# Substitutions in a minibinder against a DUF2867 domain-containing protein

The target was a DUF2867 domain-containing protein from Actinomycetes.

Target sequence: MADPDYTDLFILPTDATSAGTPHQWARAALDDVAGRAGQFIWRVLLGLRLSSRRSPTHIAGWPIVGSGENWLVLQARSWMLTGNLVIYVDATQCALATVIRYDRRIAEPIWNTLSAKHRSLAPALLRDAWAVVHH

Starting binder: MKKKKSKKELTAEEVMKIFLKNLKILEKYRKKEVKKNGIKKAVYQYKEEKRKGKKKFQLYLIN

Predicted complex (target, then binder):
């Protein structure tokens, strides 16, 4: 039973070699680029329960729930929804995906509003994260 | 369906299965776009909302 209520996926095609690990890309995108604005959206607007301490098992407060050579899955819950982020890197592209399940009906209109903003910002997020990883 | 199973969280394995399926779909879209319109500096997007049954693709040019 793998049936989310919402998914999106963004790919940024990259040159021949991967410039970093999925962990480096995740930190660049979620810590460096998204920064405090990202933290406000996640913790305040979505109510996601994220760690307040830095640790090797978390990125930007998100628990790492799975990882491999080219991929990373982050997962966090709020009172109304469960959010998953996938960071994936291979030789030709970097990808960011969001996979959401609504735990309460009210999560849908809230996420519909916030996800539109997320989708408008994600292309620049990937571009800027690329710059961070390669600098 | 009106009843939910007790399990609410997707496992990392289930999330990756969803991601890989969607990546294949988006890669096919990108290949068609490149064949039709050439290579561009762009981010390619796929979106799916289950309750509306909509699949959407978008291209975002970057500089």
């Amino acid at each position: 039973m793998a049936d989310p209520d919402y998914t999106d996926l963004f790919i940024l095609p990259t040159d021949a070699t991967s410039a970093g690990t999925p962990h480096q890309w995740a930190r660049a995108a979620l810590d460096d680029v998204a920064g405090r604005a990202g933290q406000f959206i996640w913790r305040v607007l979505l109510g996601l329960r994220l760690s307040s301490r830095r640790s090797p098992t978390h990125i930007a407060g998100w628990p790492i729930v799975g990882s491999g050579e080219n991929w990373l899955v982050l997962q966090a819950r709020s009172w109304m929804l469960t959010g998953n982020l996938v960071i994936y890197v291979d030789a030709t592209q970097c990808a960011l995906a969001t996979v959401i399940r609504y735990d309460r009906r009210i999560a849908e209109p809230i996420w519909n509003t916030l996800s539109a903003k997320h989708r408008s910002l994600a292309p620049a997020l990937l571009r800027d994260a690329w710059a961070v990883v390669h600098h | 369906m009106k009843k939910k199973k007790s399990k609410k969280e997707l496992t990392a394995e289930e999330v990756m299965k969803i991601f890989l399926k969607n990546l294949k779909i988006l890669e096919k879209y990108r290949k068609k776009e490149v064949k039709k319109n050439g290579i561009k500096k762009a981010v390619y997007q796929y979106k799916e909302e289950k309750r509306k049954g909509k699949k959407k693709f978008q291209l975002y040019l970057i500089n």

All structures and binding effects were computed rather than measured, and could be mistaken.

## 1. L26W and E49L

Introducing L26W and E49L into the starting binder decreased its predicted affinity. In the binder's helix, L26 had packed against target L9 and I11, whereas tryptophan kept only I11. On the binder's first strand, position 49 lost target Y6. The pose shifted, and either substitution could have been responsible.

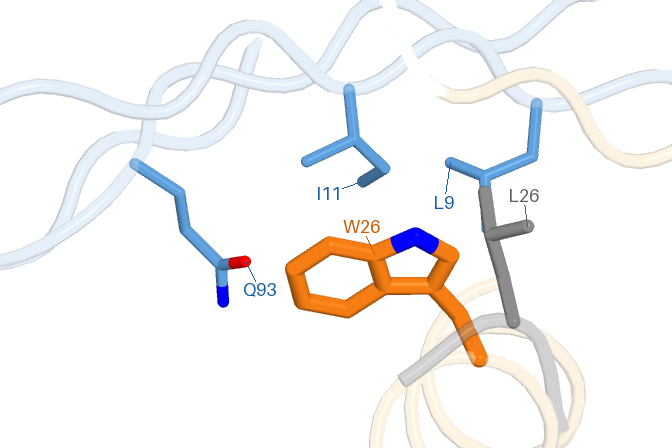
L26W near target L9, I11 and Q93, with the old side chain gray, the new one orange and target residues blue. Throughout, dashed lines are the polar contacts of just the one model drawn; the text counts only contacts that most of the models share.

## 2. Q45K

After Q45K, the binder was predicted to hold on more loosely than the starting sequence, still the best design so far. This strand position lost target F10, and binder Y44 lost its backbone hydrogen bond to target I11. Binder K56 and Q58 paired with the target's strand instead, suggesting that lysine disfavored the original pairing.

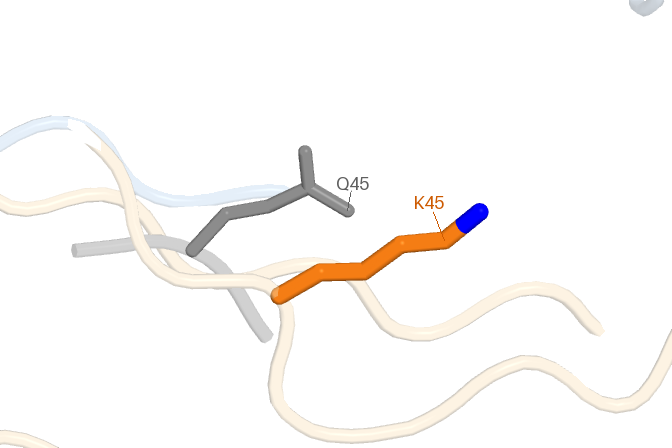
Q45K, with the old binder laid onto the new pose.

## 3. Y60F

The Y60F mutant was predicted to bind about equally well and was not kept. Both rings, on the binder's second strand, rested against target P123, so the hydroxyl seemed dispensable.

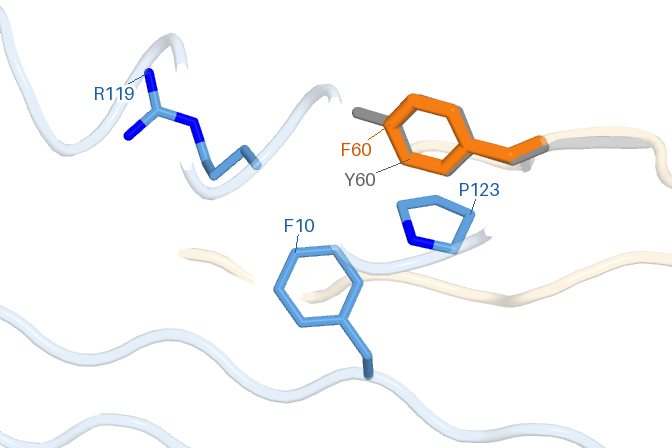
Y60F with target F10, R119 and P123.

## 4. I18W

Introducing I18W greatly decreased the computed affinity. The helix's isoleucine had lain against target P4, while tryptophan reached T7, A97 and V99. Binder E48 lost its backbone bond to target T7, so the bulky ring may have crowded the strand pairing.

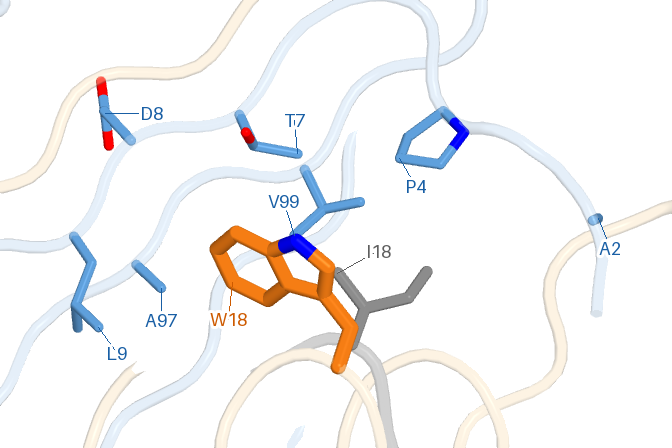
I18W among target P4, T7, A97 and V99.

## 5. E49K

With E49K, the modelled grip was looser than that of the best design so far. Glutamate had packed against target Y6, but lysine only grazed target D5. The pose shifted, breaking binder Y44's backbone bond to target I11. Since leucine also lost Y6, glutamate may have helped seat the strand.

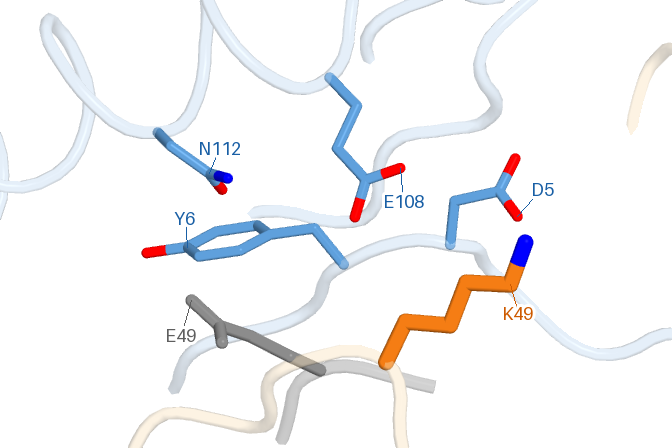
E49K with target D5, Y6, E108 and N112.

## 6. A42V

The A42V mutant was expected to bind worse. Alanine, early in the first strand, had brushed target I11, L12 and P13. Valine made no lasting contact, and binder Y44 came away from target I11, perhaps because a branched side chain fitted poorly nearby.

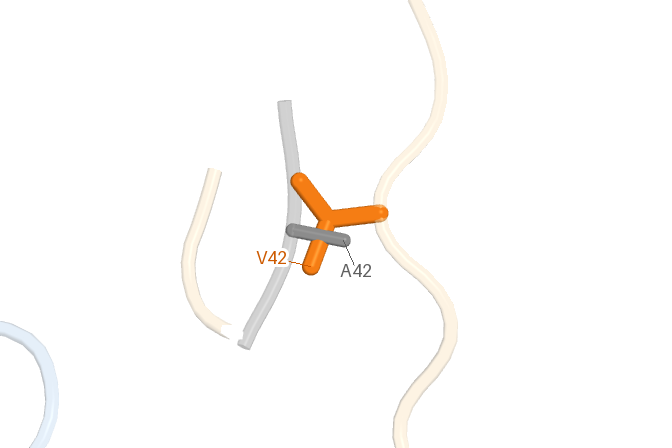
A42V, with the old binder superposed on the new pose.

## 7. F19L and L26K

Introducing F19L and L26K sharply reduced predicted affinity, and the binder could no longer be placed reliably. F19 had covered target L9, V86, Y88, A95 and A97, and L26 had met target L9 and I11. Shrinking one side chain and charging the other plausibly spoiled the helix's hydrophobic face, though their effects were not separated.

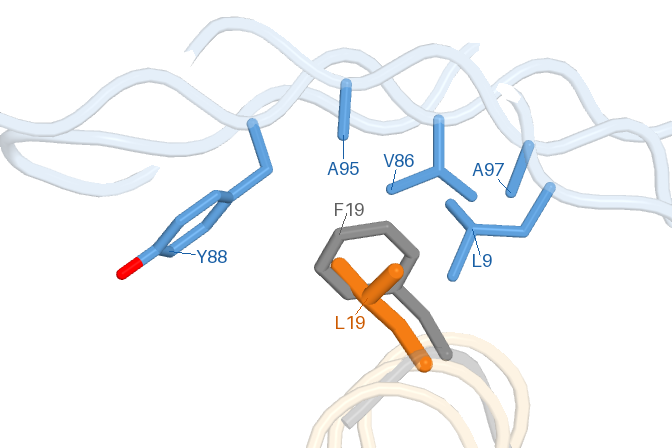
F19L with target L9, V86, Y88, A95 and A97.

## 8. L10K and Q45K

After L10K and Q45K, the binder held on more loosely in the prediction. Loop residue L10 had packed against target A2 and R101, its backbone bonding to Q75. Neither lysine found a steady partner. Q45K had been unfavorable alone, so the cost of L10K remained uncertain.

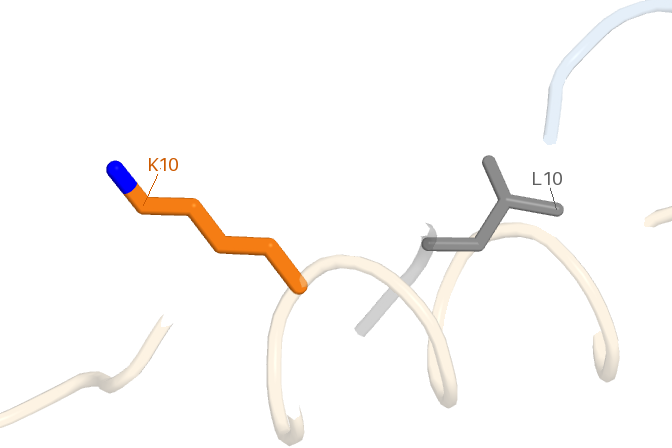
L10K, with the old binder overlaid on the new pose.

## 9. K4F and I62R

The K4F and I62R mutant was predicted to bind worse. Both positions lay in terminal loops. Phenylalanine skimmed target D103 and R104, where lysine had made no stable contact, and position 62 traded a glancing touch on target L12 for one on R127. These contacts did not explain the loss.

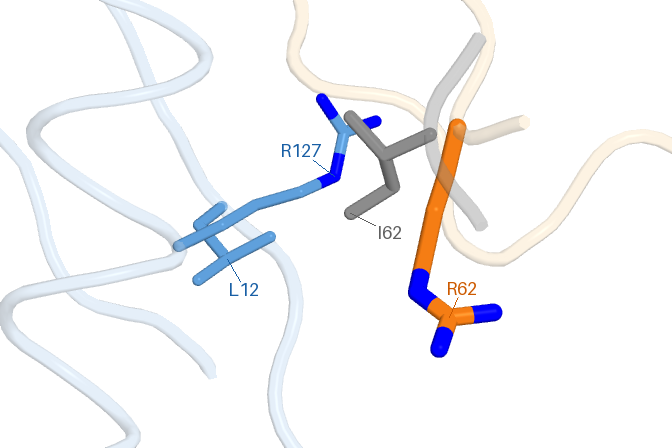
I62R with target L12 and R127.

## 10. F19Y and Y46L

Introducing F19Y and Y46L lowered the modelled affinity. Y19 stayed on the hydrophobic patch but lost target A97, and binder E27 lost its hydrogen bond to target Q93. L46 preserved the backbone bond to target L9. A hydroxyl may have suited the patch poorly, or the strand may have missed its tyrosine.

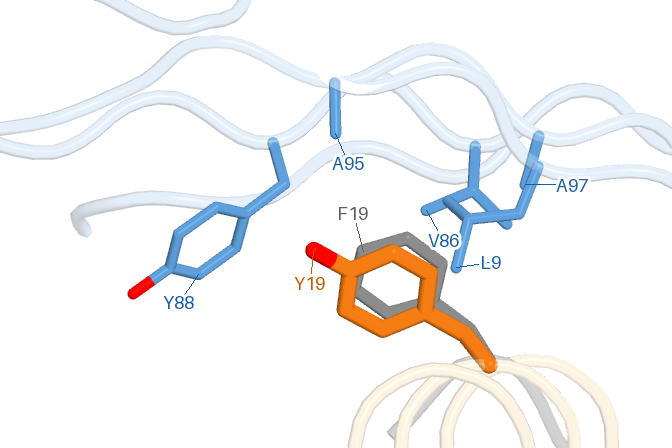
F19Y against target L9, V86, Y88, A95 and A97.

## 11. Q45S and E48I

After Q45S and E48I, the predicted hold was weaker than in the best design so far. Serine retained target F10, and isoleucine kept the backbone bond to target T7 while adding packing there. Binder E14 lost target A2, but the contacts offered no clear explanation.

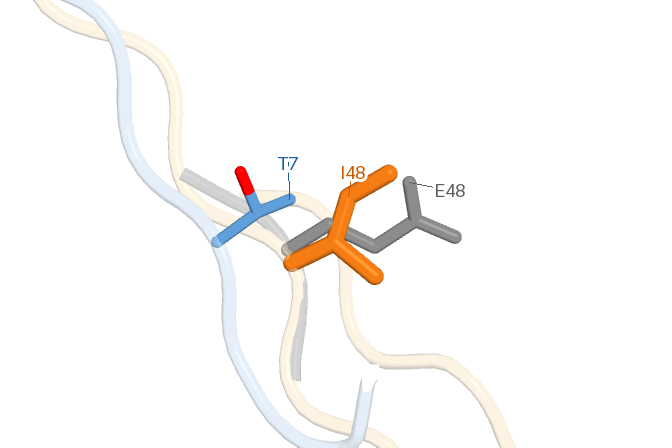
E48I beside target T7.

## 12. K7R and A42R

The K7R and A42R mutant was computed to bind worse. Loop residue K7 had lightly touched target M1 and R101, and neither arginine made a persistent contact. As with A42V, binder Y44 stopped packing against target I11, hinting that position 42 needed to stay small.

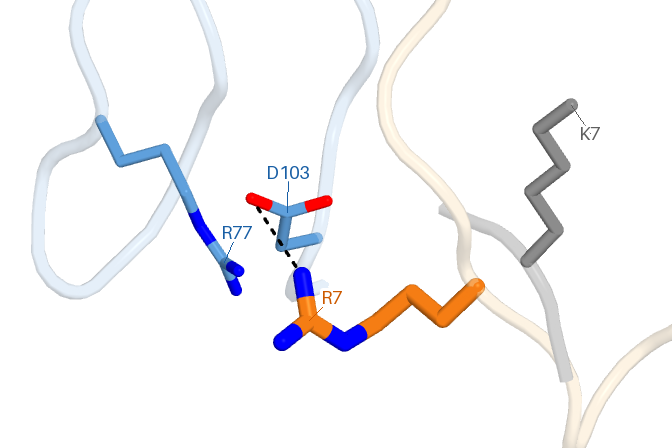
K7R with target R77 and D103.

## 13. Y46R

Introducing Y46R decreased the expected affinity. The backbone bonds from binder 46 to target L9 and from binder Y44 to target I11 disappeared as the pose shifted. A charge beside the hydrophobic L9 may have unsettled the pairing, since leucine had preserved that bond.

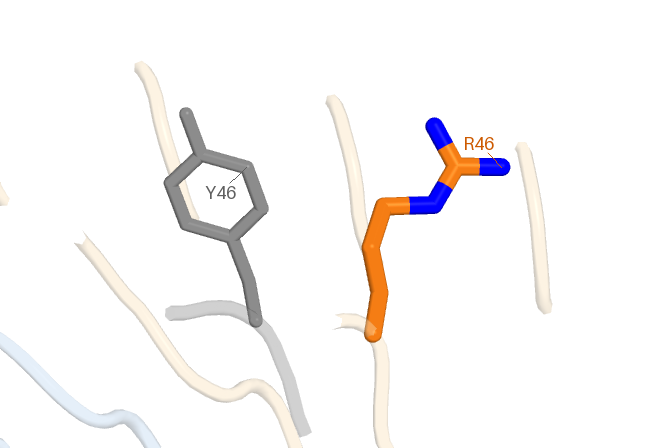
Y46R, with the old binder laid over the new pose.

## 14. E14D

After E14D, the binder was predicted to hold on less tightly. The helix's glutamate had packed against target A2, which the shorter aspartate scarcely reached. Lost reach or aspartate's poorer helix propensity could have accounted for this.

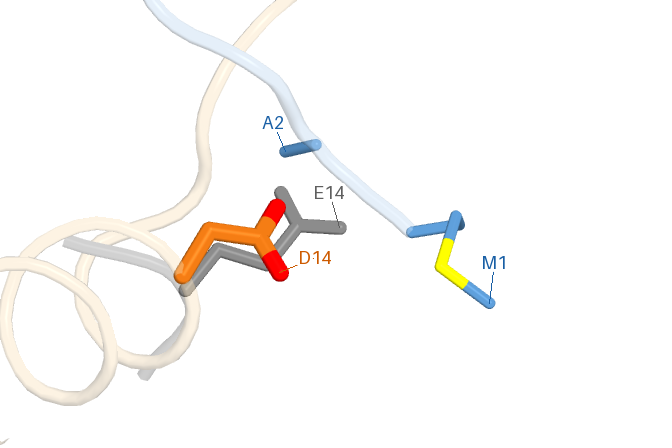
E14D near target M1 and A2.

## 15. E48G

The E48G mutant bound worse in the prediction, leaving the starting sequence in place. The backbone bond to target T7 survived, but binder K50 lost its salt bridge to target D3. Glycine probably made the strand too flexible.

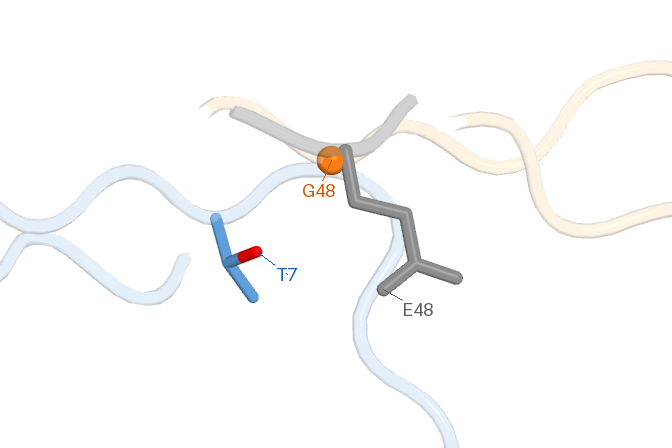
E48G beside target T7.

## 16. E9R and Y60H

Introducing E9R and Y60H increased predicted affinity, and this mutant became the best design so far. In the binder's loop, R9 gave up glutamate's salt bridge to target R77, still packed against it despite the like charge, and hydrogen-bonded to target Q75. H60 kept target P123. The new bond may have helped, but neither substitution was tested alone.

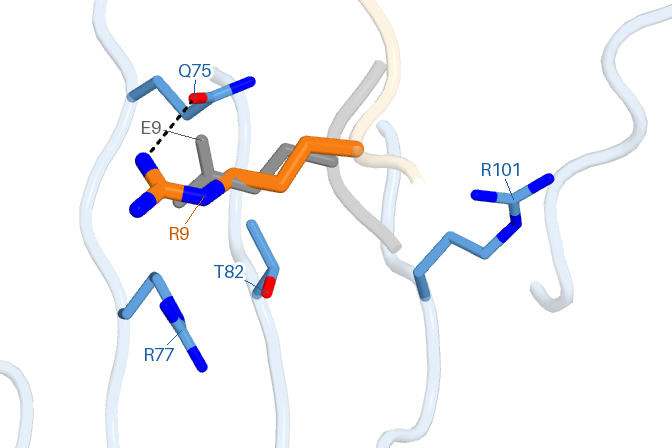
E9R with target Q75, R77, T82 and R101.

## 17. R9E and Y46R

After R9E and Y46R, the modelled hold was far looser than that of the best design so far. Glutamate restored the salt bridge to target R77 but gave up the hydrogen bond to Q75. R46 again lost the backbone bond to target L9, and the pose shifted. Y46R likely contributed, given its effect alone, and the reversion may have added to it.

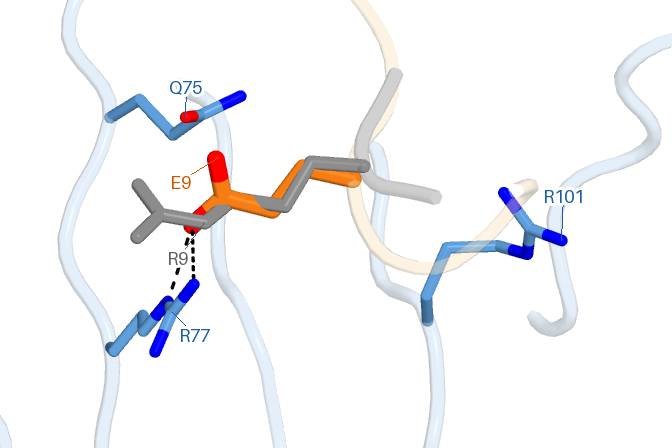
R9E with target Q75, R77 and R101.

## 18. L23F

The L23F mutant was expected to bind about equally well and was not carried forward. This helix position kept target L9 and Y88 and added I11 and Q93. Binder Y44 lost its packing on target I11, so one contact may simply have replaced another.

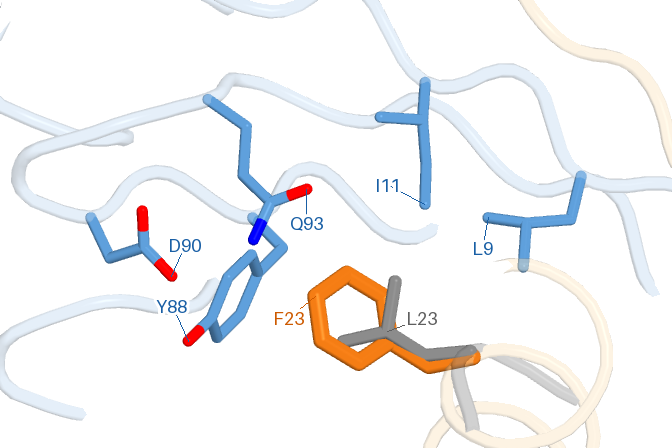
L23F among target L9, I11, Y88 and Q93.

## 19. E48Y

Introducing E48Y raised the predicted affinity, and the substitution was kept. Tyrosine preserved the backbone bond to target T7 and also packed against that residue, while binder Y46 gained packing on target L9. Isoleucine had reached T7 too, in a mutant predicted to be weaker, so either the ring offered something more or Q45S had masked a benefit.

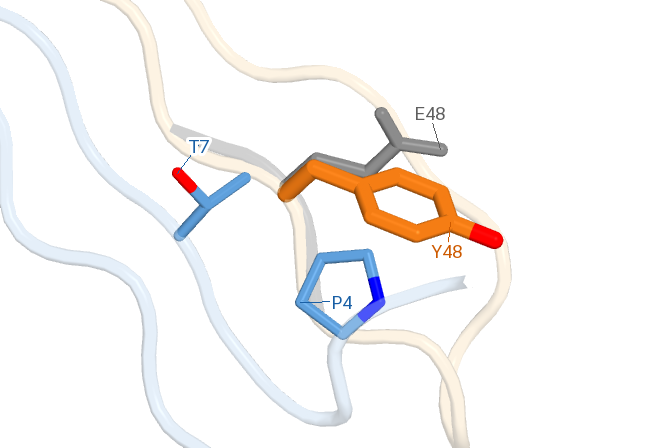
E48Y with target P4 and T7.

## The final design and what the target wants

The best design overall carried E9R, E48Y and Y60H, and was predicted to bind far better than the start, with a confidently modelled interface.

Final binder: MKKKKSKKRLTAEEVMKIFLKNLKILEKYRKKEVKKNGIKKAVYQYKYEKRKGKKKFQLHLIN

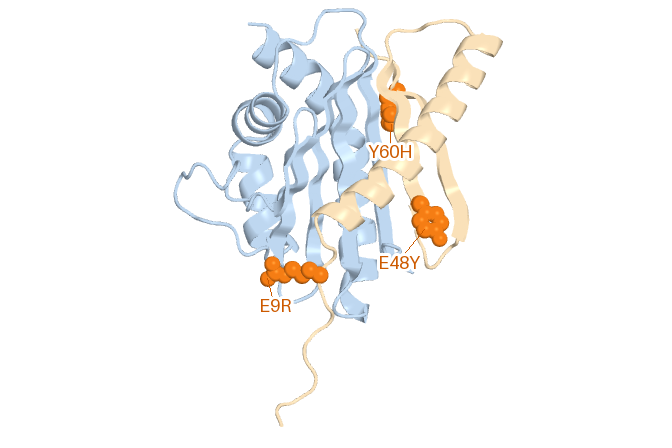
The final complex, with the target pale blue, the binder pale orange and the E9R, E48Y and Y60H side chains as orange spheres.

The predictions favored a binder strand pairing through positions 44, 46, 48 and 50 with the backbone of target I11, L9, T7 and D5. That strand did best with tyrosines at 46 and 48, a small alanine at 42, and Q45 and E49 retained against target F10 and Y6.

They also favored a hydrophobic helix face on the target's sheet, with binder F19 at its center, a modestly sized I18, leucine or phenylalanine at 23 and leucine at 26. At the edges, binder L10 and E14 were best retained, R9 and H60 helped as a pair, and every ring tried at 60 reached target P123.

The predictions argued against positive charge at binder 45, 46 or 49, glycine at 48, extra bulk at 18 or 42, and combinations that made the helix face more polar. Extra contacts did not compensate when the original strand pairing broke.